Client: Which surface of the target does this nanobody cover?

Consultant: On the target, a DUF6759 domain-containing protein from Chryseobacterium, it covers a face of strands and part of a neighboring helix. Every structure and binding effect here is computed, not measured.

Client: These are the sequences, numbered consecutively along each chain rather than by an antibody scheme.

Target: MNPAAQTEREYQALIKTYKPETTDVLNSLLNDSSNSPNVSVSVENKSNCNMVLTISGNNYFKKIPIAANKTGSAMVPKNQNYNLSGMLCNSVYQKTKYIAGSFSIKLSN

Starting nanobody: QVQLQESGGGLVQPGGSLRLSCAASGTISSFSYLGWYRQAPGKERELVASIGSFDITNYAESVEGRFTISRDNVKNTLYLQMNSLKPEDTAMYYCRDLERDSWGQGTQVTVSS

A model of the two together, with the target as the first chain:
């Protein structure tokens, strides 16, 4: 089974139980709380494939389903390194990023 | 709950090789996120290598090019092949299931001349 088809199966399973953090992200951005231990991460999936983004840090792990041409968001503990990874259709995406403030990225294939 | 058991540690000379194994009591799938961590005396536990969906791997800079993480989903086993070992690689090595936040009990690796 090719990576895109396997990703679609994982996406479909995950969306059945996934709770979006959209309200928490919006509240964080609107309230500008520099004292918060968490910051927002937003990832735009600029591909025609559904994806599952994995964010892992020292004591943080989350899988985020992101529909084709949509944006996924999460709140993460700030001031640490994260590995961001997933399949963008049939292409591997992986990046290590130190996150100290709100972070946005657009992924295209 | 997944139970994890490491093996394959031991005493080895600098430049030598070891292969660590981690047996899981539950099923490992191609979507599992698994990793090897190590803790040297007096230091904090650090990530050595991880493997996730589609065998996407991540390595600590200090081991990249020398260590290789792999898994066998039929045998429910995670591996760490360690080549060109150095004294600074001396540590207790732990297997971890990152998604379930489960840890093995560790296997000691000692690299000394």

What happens with the binder replacements F31->Q in CDR1 and I56->W in CDR2?

Consultant: The pair is predicted to be damaging. Originally, F31 rests against Q6 and E10 on the target's helix, and I56 against its strand residue V92. The mutant cannot be placed reliably, so lost nonpolar surface and added bulk are both possible causes.

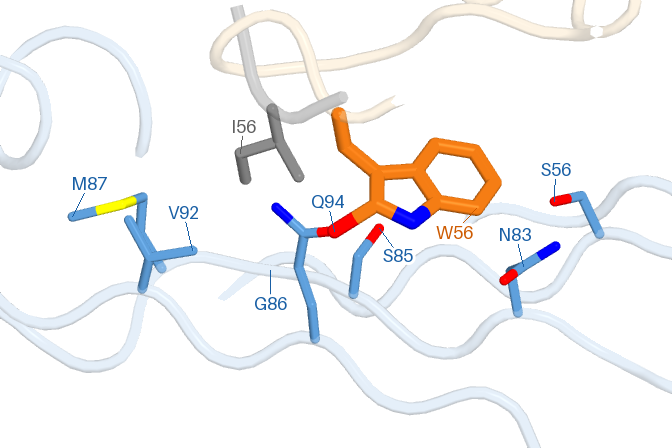
I56->W near target M87, V92 and Q94, with the old side chain gray, the new one orange and target residues blue. These views use one predicted model apiece and draw its polar contacts as dashes; the discussion ignores those that don't recur across predictions.

Client: What about L98->M with E99->D, in CDR3?

Consultant: This is expected to help, and becomes the running best. M98 lies against target F61 as leucine does, while D99 keeps the salt bridge to target K63. Elsewhere, hydrogen bonds form from the binder's L47 backbone to target N58, and from the binder's own N58 to target N83. A flexible methionine and a shorter acid may let the binder settle more closely.

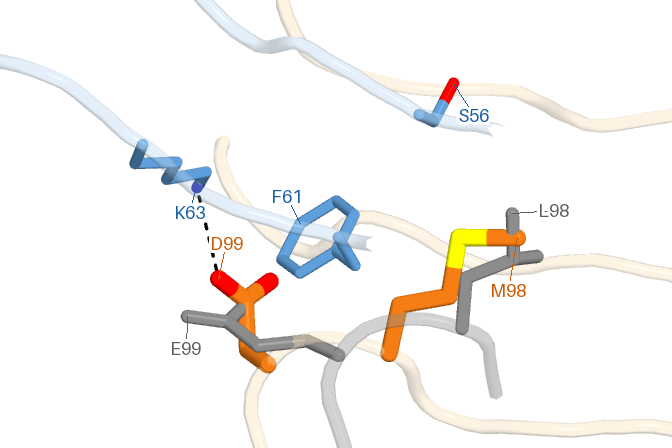
L98->M and E99->D beside target S56, F61 and K63.

Client: And M98->E with D99->E?

Consultant: That is predicted to be severely damaging. The running best has methionine on target F61 and aspartate paired with K63, but the mutant has no dependable placement. A charged group at 98 is plausibly a poor partner for an aromatic ring.

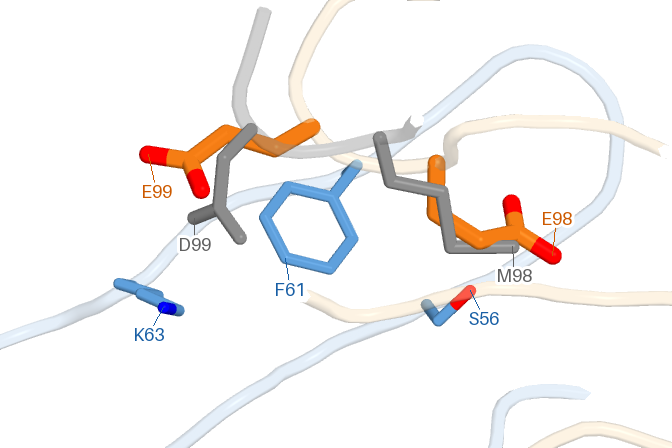
M98->E and D99->E with target S56, F61 and K63.

Client: In CDR1, how do S30->N and F31->P fare?

Consultant: They are predicted to be tolerated, without gain, so the running best stays. Position 30 only grazes target Q6 either way. P31 gives up Q6 but keeps the contact with E10 and the backbone hydrogen bond to target K63, suggesting that an aromatic ring is dispensable here.

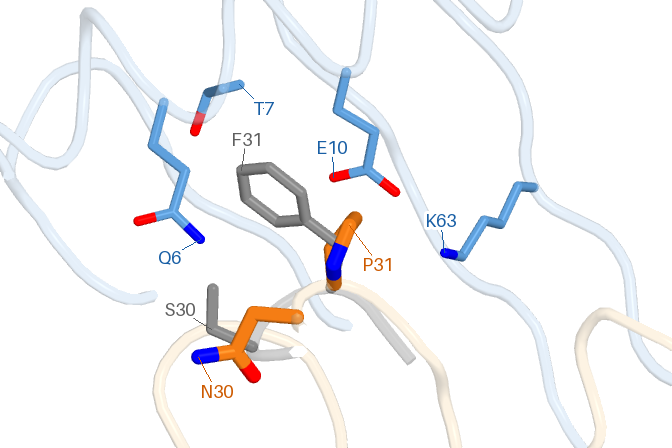
S30->N and F31->P near target Q6, T7, E10 and K63.

Client: Suppose we combine Y33->W in CDR1 with S53->W in CDR2?

Consultant: Expect that to hurt. W33 still meets target T54 and F61 but lacks tyrosine's hydrogen bond to S85. While S53 only brushes target E10, W53 reaches G86 and M87. The binder shifts, and its F31 loses both E10 and the bond to K63, so the extra bulk may be displacing it.

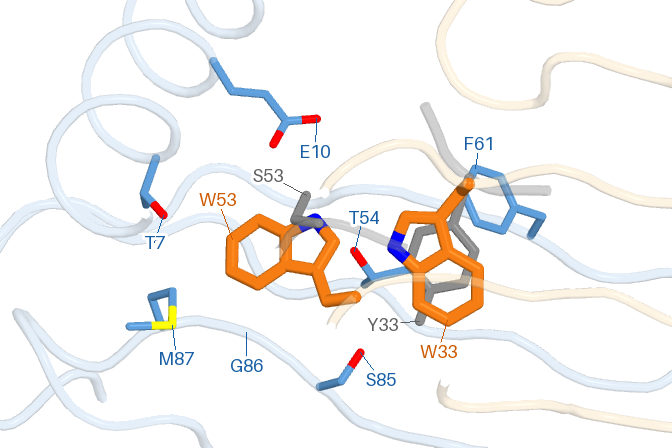
Y33->W and S53->W among target E10, T54, F61, S85, G86 and M87.

Client: What does F31->M do alone?

Consultant: It is predicted to be advantageous, giving a new running best. M31 retains target E10 and the backbone bond to K63, though it loses Q6 in this model. No new contact explains the gain; perhaps a flexible chain fits the helix better than a rigid ring.

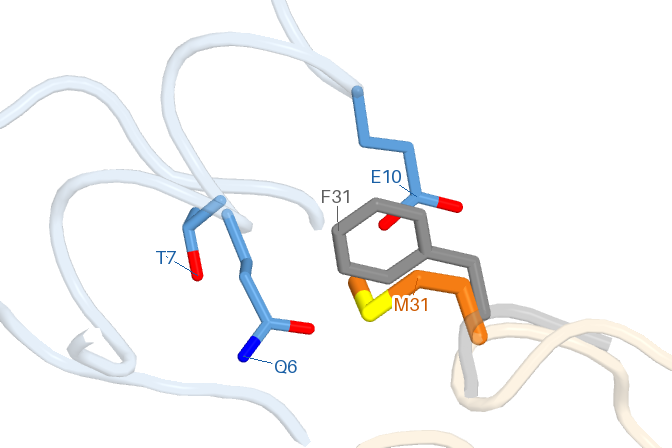
F31->M beside target Q6, T7 and E10.

Client: And Y33->W by itself?

Consultant: The prediction is that it is tolerated, leaving the running best in place. Both rings contact target T54, F61 and K63, and losing the hydrogen bond to S85 brings no evident net cost. That casts suspicion on S53->W in the earlier pair, although the background differs.

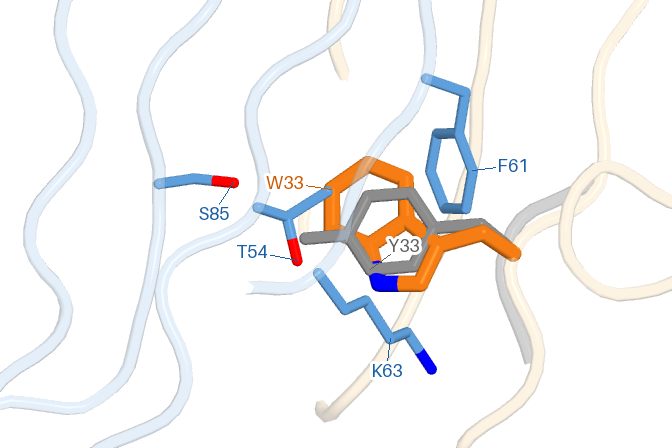
Y33->W with target T54, F61, K63 and S85.

Client: How about D99->E alone?

Consultant: It is expected to hurt. Both acids touch target F61 and form the salt bridge with K63, and glutamate also leans against that lysine. The contacts do not explain the loss, though a longer chain may pay more for being held still.

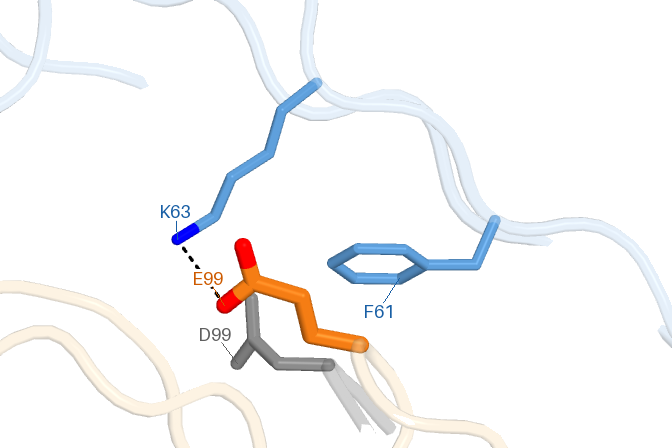
D99->E beside target F61 and K63.

Client: What of I56->F?

Consultant: This replacement is predicted to be damaging. Phenylalanine meets target V92 as isoleucine does, but the binder's N58 loses a hydrogen bond to target T96. The larger ring may nudge CDR2 out of position.

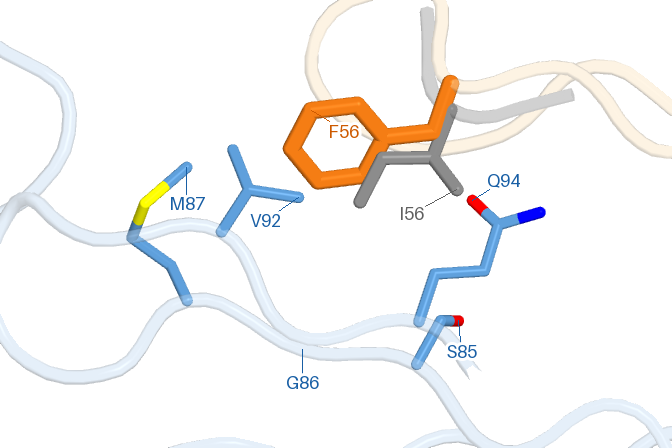
I56->F near target S85, M87, V92 and Q94.

Client: And Y33->F together with D99->F?

Consultant: Those are expected to hurt badly, and no trustworthy complex emerges. They remove the hydroxyl that bonds to target S85 and the charge that pairs with K63. Since tryptophan at 33 manages without that hydroxyl, the lost salt bridge is the likelier cause.

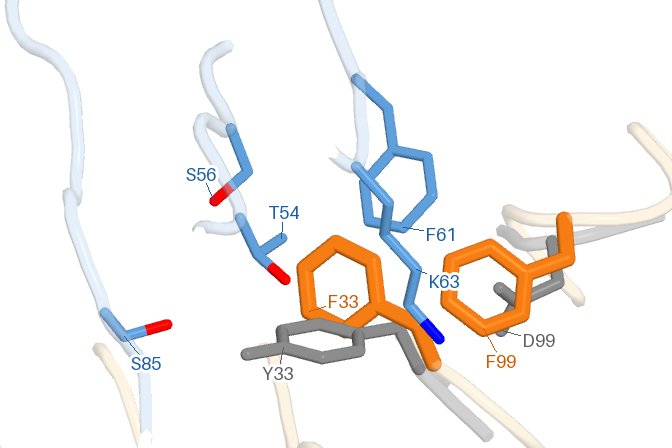
Y33->F and D99->F laid onto the earlier design's pose, near target T54, F61, K63 and S85.

Client: What if M98->L and D99->E restore the original CDR3?

Consultant: The reversal is predicted to be highly damaging. L98 still touches target F61 and E99 still pairs with K63, but binder Y33 loses contact with that lysine. The loss exceeds that for D99->E alone, suggesting that methionine matters too.

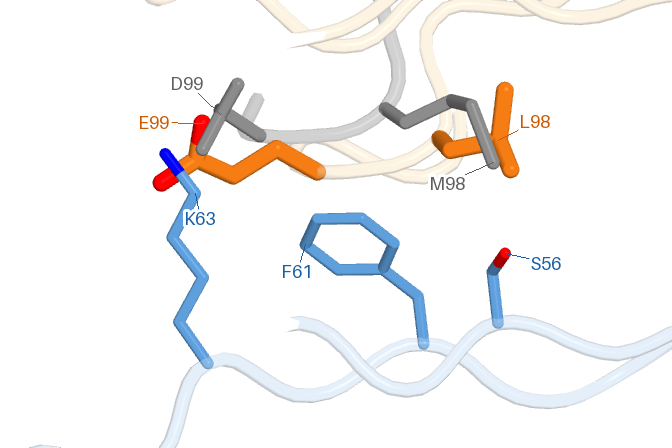
M98->L and D99->E with target S56, F61 and K63.

Client: In CDR2, what about D55->S with I56->L?

Consultant: That mutant is predicted to be strongly advantageous and becomes the running best. Neither residue at 55 touches the target steadily, and L56 covers target V92 as isoleucine does. Binder D99 now also rests against target K63. Removing a charge or moving the side chain's branch point may improve the loop's fit, but the contacts hardly account for so large a gain.

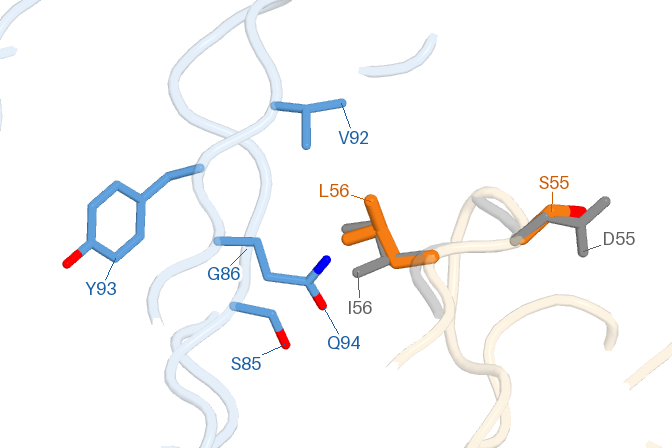
D55->S and I56->L, with target S85, G86, V92, Y93 and Q94.

Client: How does the binder take N58->F with D99->E?

Consultant: The pair is expected to hurt considerably. F58 stays against target N83 but cannot make asparagine's hydrogen bonds to N83 and T96. E99, like aspartate, pairs with target K63 while sitting near the like-charged E10. Binder M31 also loses Q6, which it touches in the running best, and its bond to K63. Lost hydrogen bonds probably add to glutamate's cost.

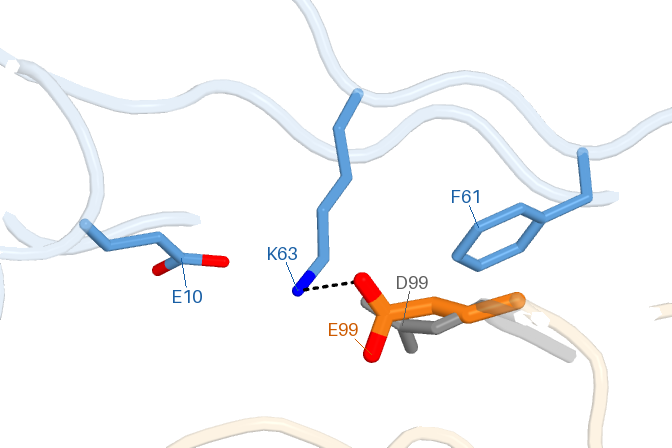
D99->E among target E10, F61 and K63.

Client: And F54->Y with L56->V, both in CDR2?

Consultant: Together they are predicted to be damaging. Y54 keeps phenylalanine's contacts with target P3, Q6 and M87, adding hydrogen bonds to T7 and to the backbone of P3 and T7. However, the shorter V56 trades target V92 for Q94, and binder N58 loses its bond to N83. The new bonds apparently do not compensate, though either replacement could be responsible.

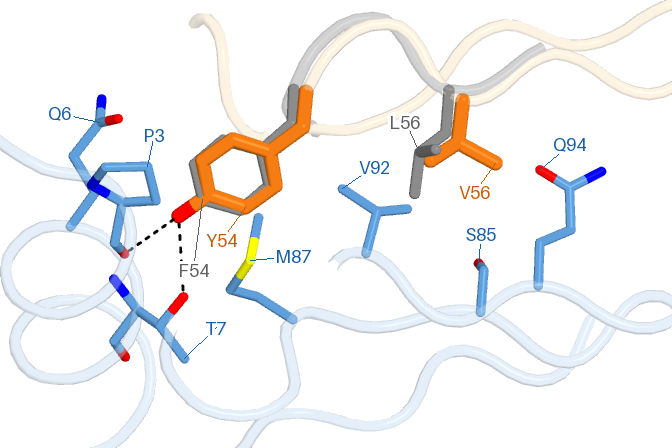
F54->Y and L56->V near target P3, Q6, T7, M87, V92 and Q94.

Client: What does Y33->R do?

Consultant: It is expected to hurt greatly, and the binder's position becomes uncertain. Tyrosine covers target T54, F61 and K63 and bonds to S85. Arginine would remove the ring and bring a positive charge near that lysine, a plausible mismatch.

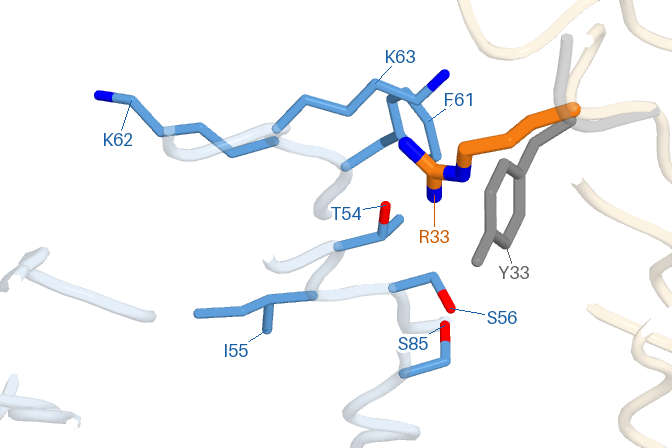
Y33->R laid onto the earlier design's pose, near target T54, F61, K63 and S85.

Client: And S30->Y with M31->Y?

Consultant: These are predicted to be very damaging. Y30 presses on target Q6, which serine only skims. Y31 keeps E10 and the backbone bond to K63 but loses Q6, and binder N58 no longer bonds to target N83. Adjacent rings may crowd the helix and tilt the binder.

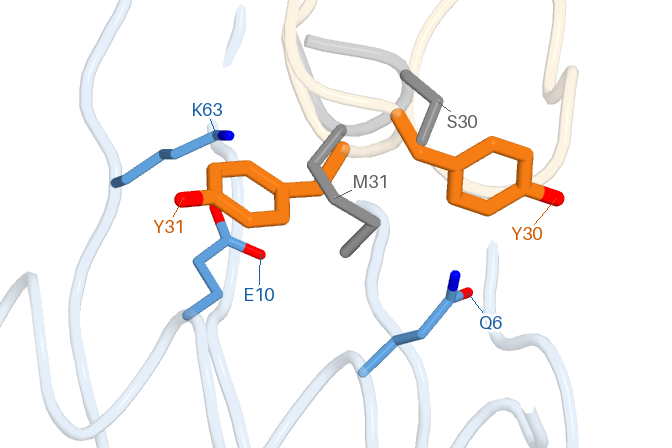
S30->Y and M31->Y beside target Q6, E10 and K63.

Client: Which design is best overall?

Consultant: The one carrying F31->M, D55->S, I56->L, L98->M and E99->D. It is predicted to bind far better than the start, with a confidently modelled interface.

Final nanobody: QVQLQESGGGLVQPGGSLRLSCAASGTISSMSYLGWYRQAPGKERELVASIGSFSLTNYAESVEGRFTISRDNVKNTLYLQMNSLKPEDTAMYYCRDMDRDSWGQGTQVTVSS

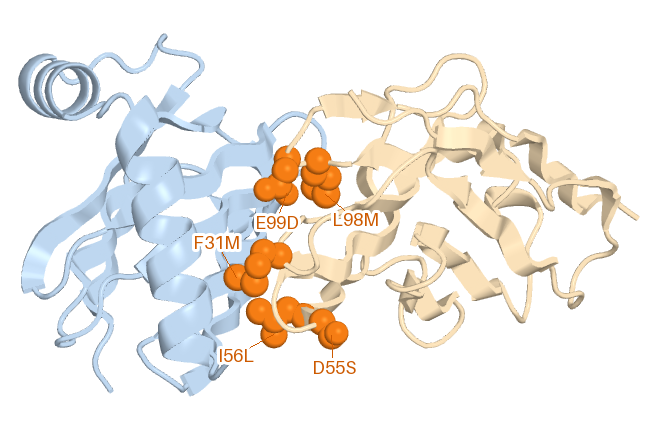
The whole final complex, target pale blue and binder pale orange, with side chains that differ from the start as orange spheres.

Client: So what does this target want from a binder?

Consultant: Around target F61 and K63, the predictions favor an aromatic ring at binder position 33, methionine at 98 and aspartate at 99. Against the target's helix, they favor methionine at 31, and the best design retains phenylalanine at 54. Along the strands, they favor leucine at 56 over target V92, paired with serine at 55, and asparagine at 58 bonding to target N83 and T96. The backbone at binder 31, 47 and 57 bonds to target K63, N58 and Q94, respectively.

The predictions argue against arginine at 33, glutamate at 99 and phenylalanine at 56. Less certainly, since these come only in pairs, they disfavor a charge at 98, losing the charge at 99, and bulky rings at 30, 53 or 58. Additional contacts alone do not ensure better predicted binding.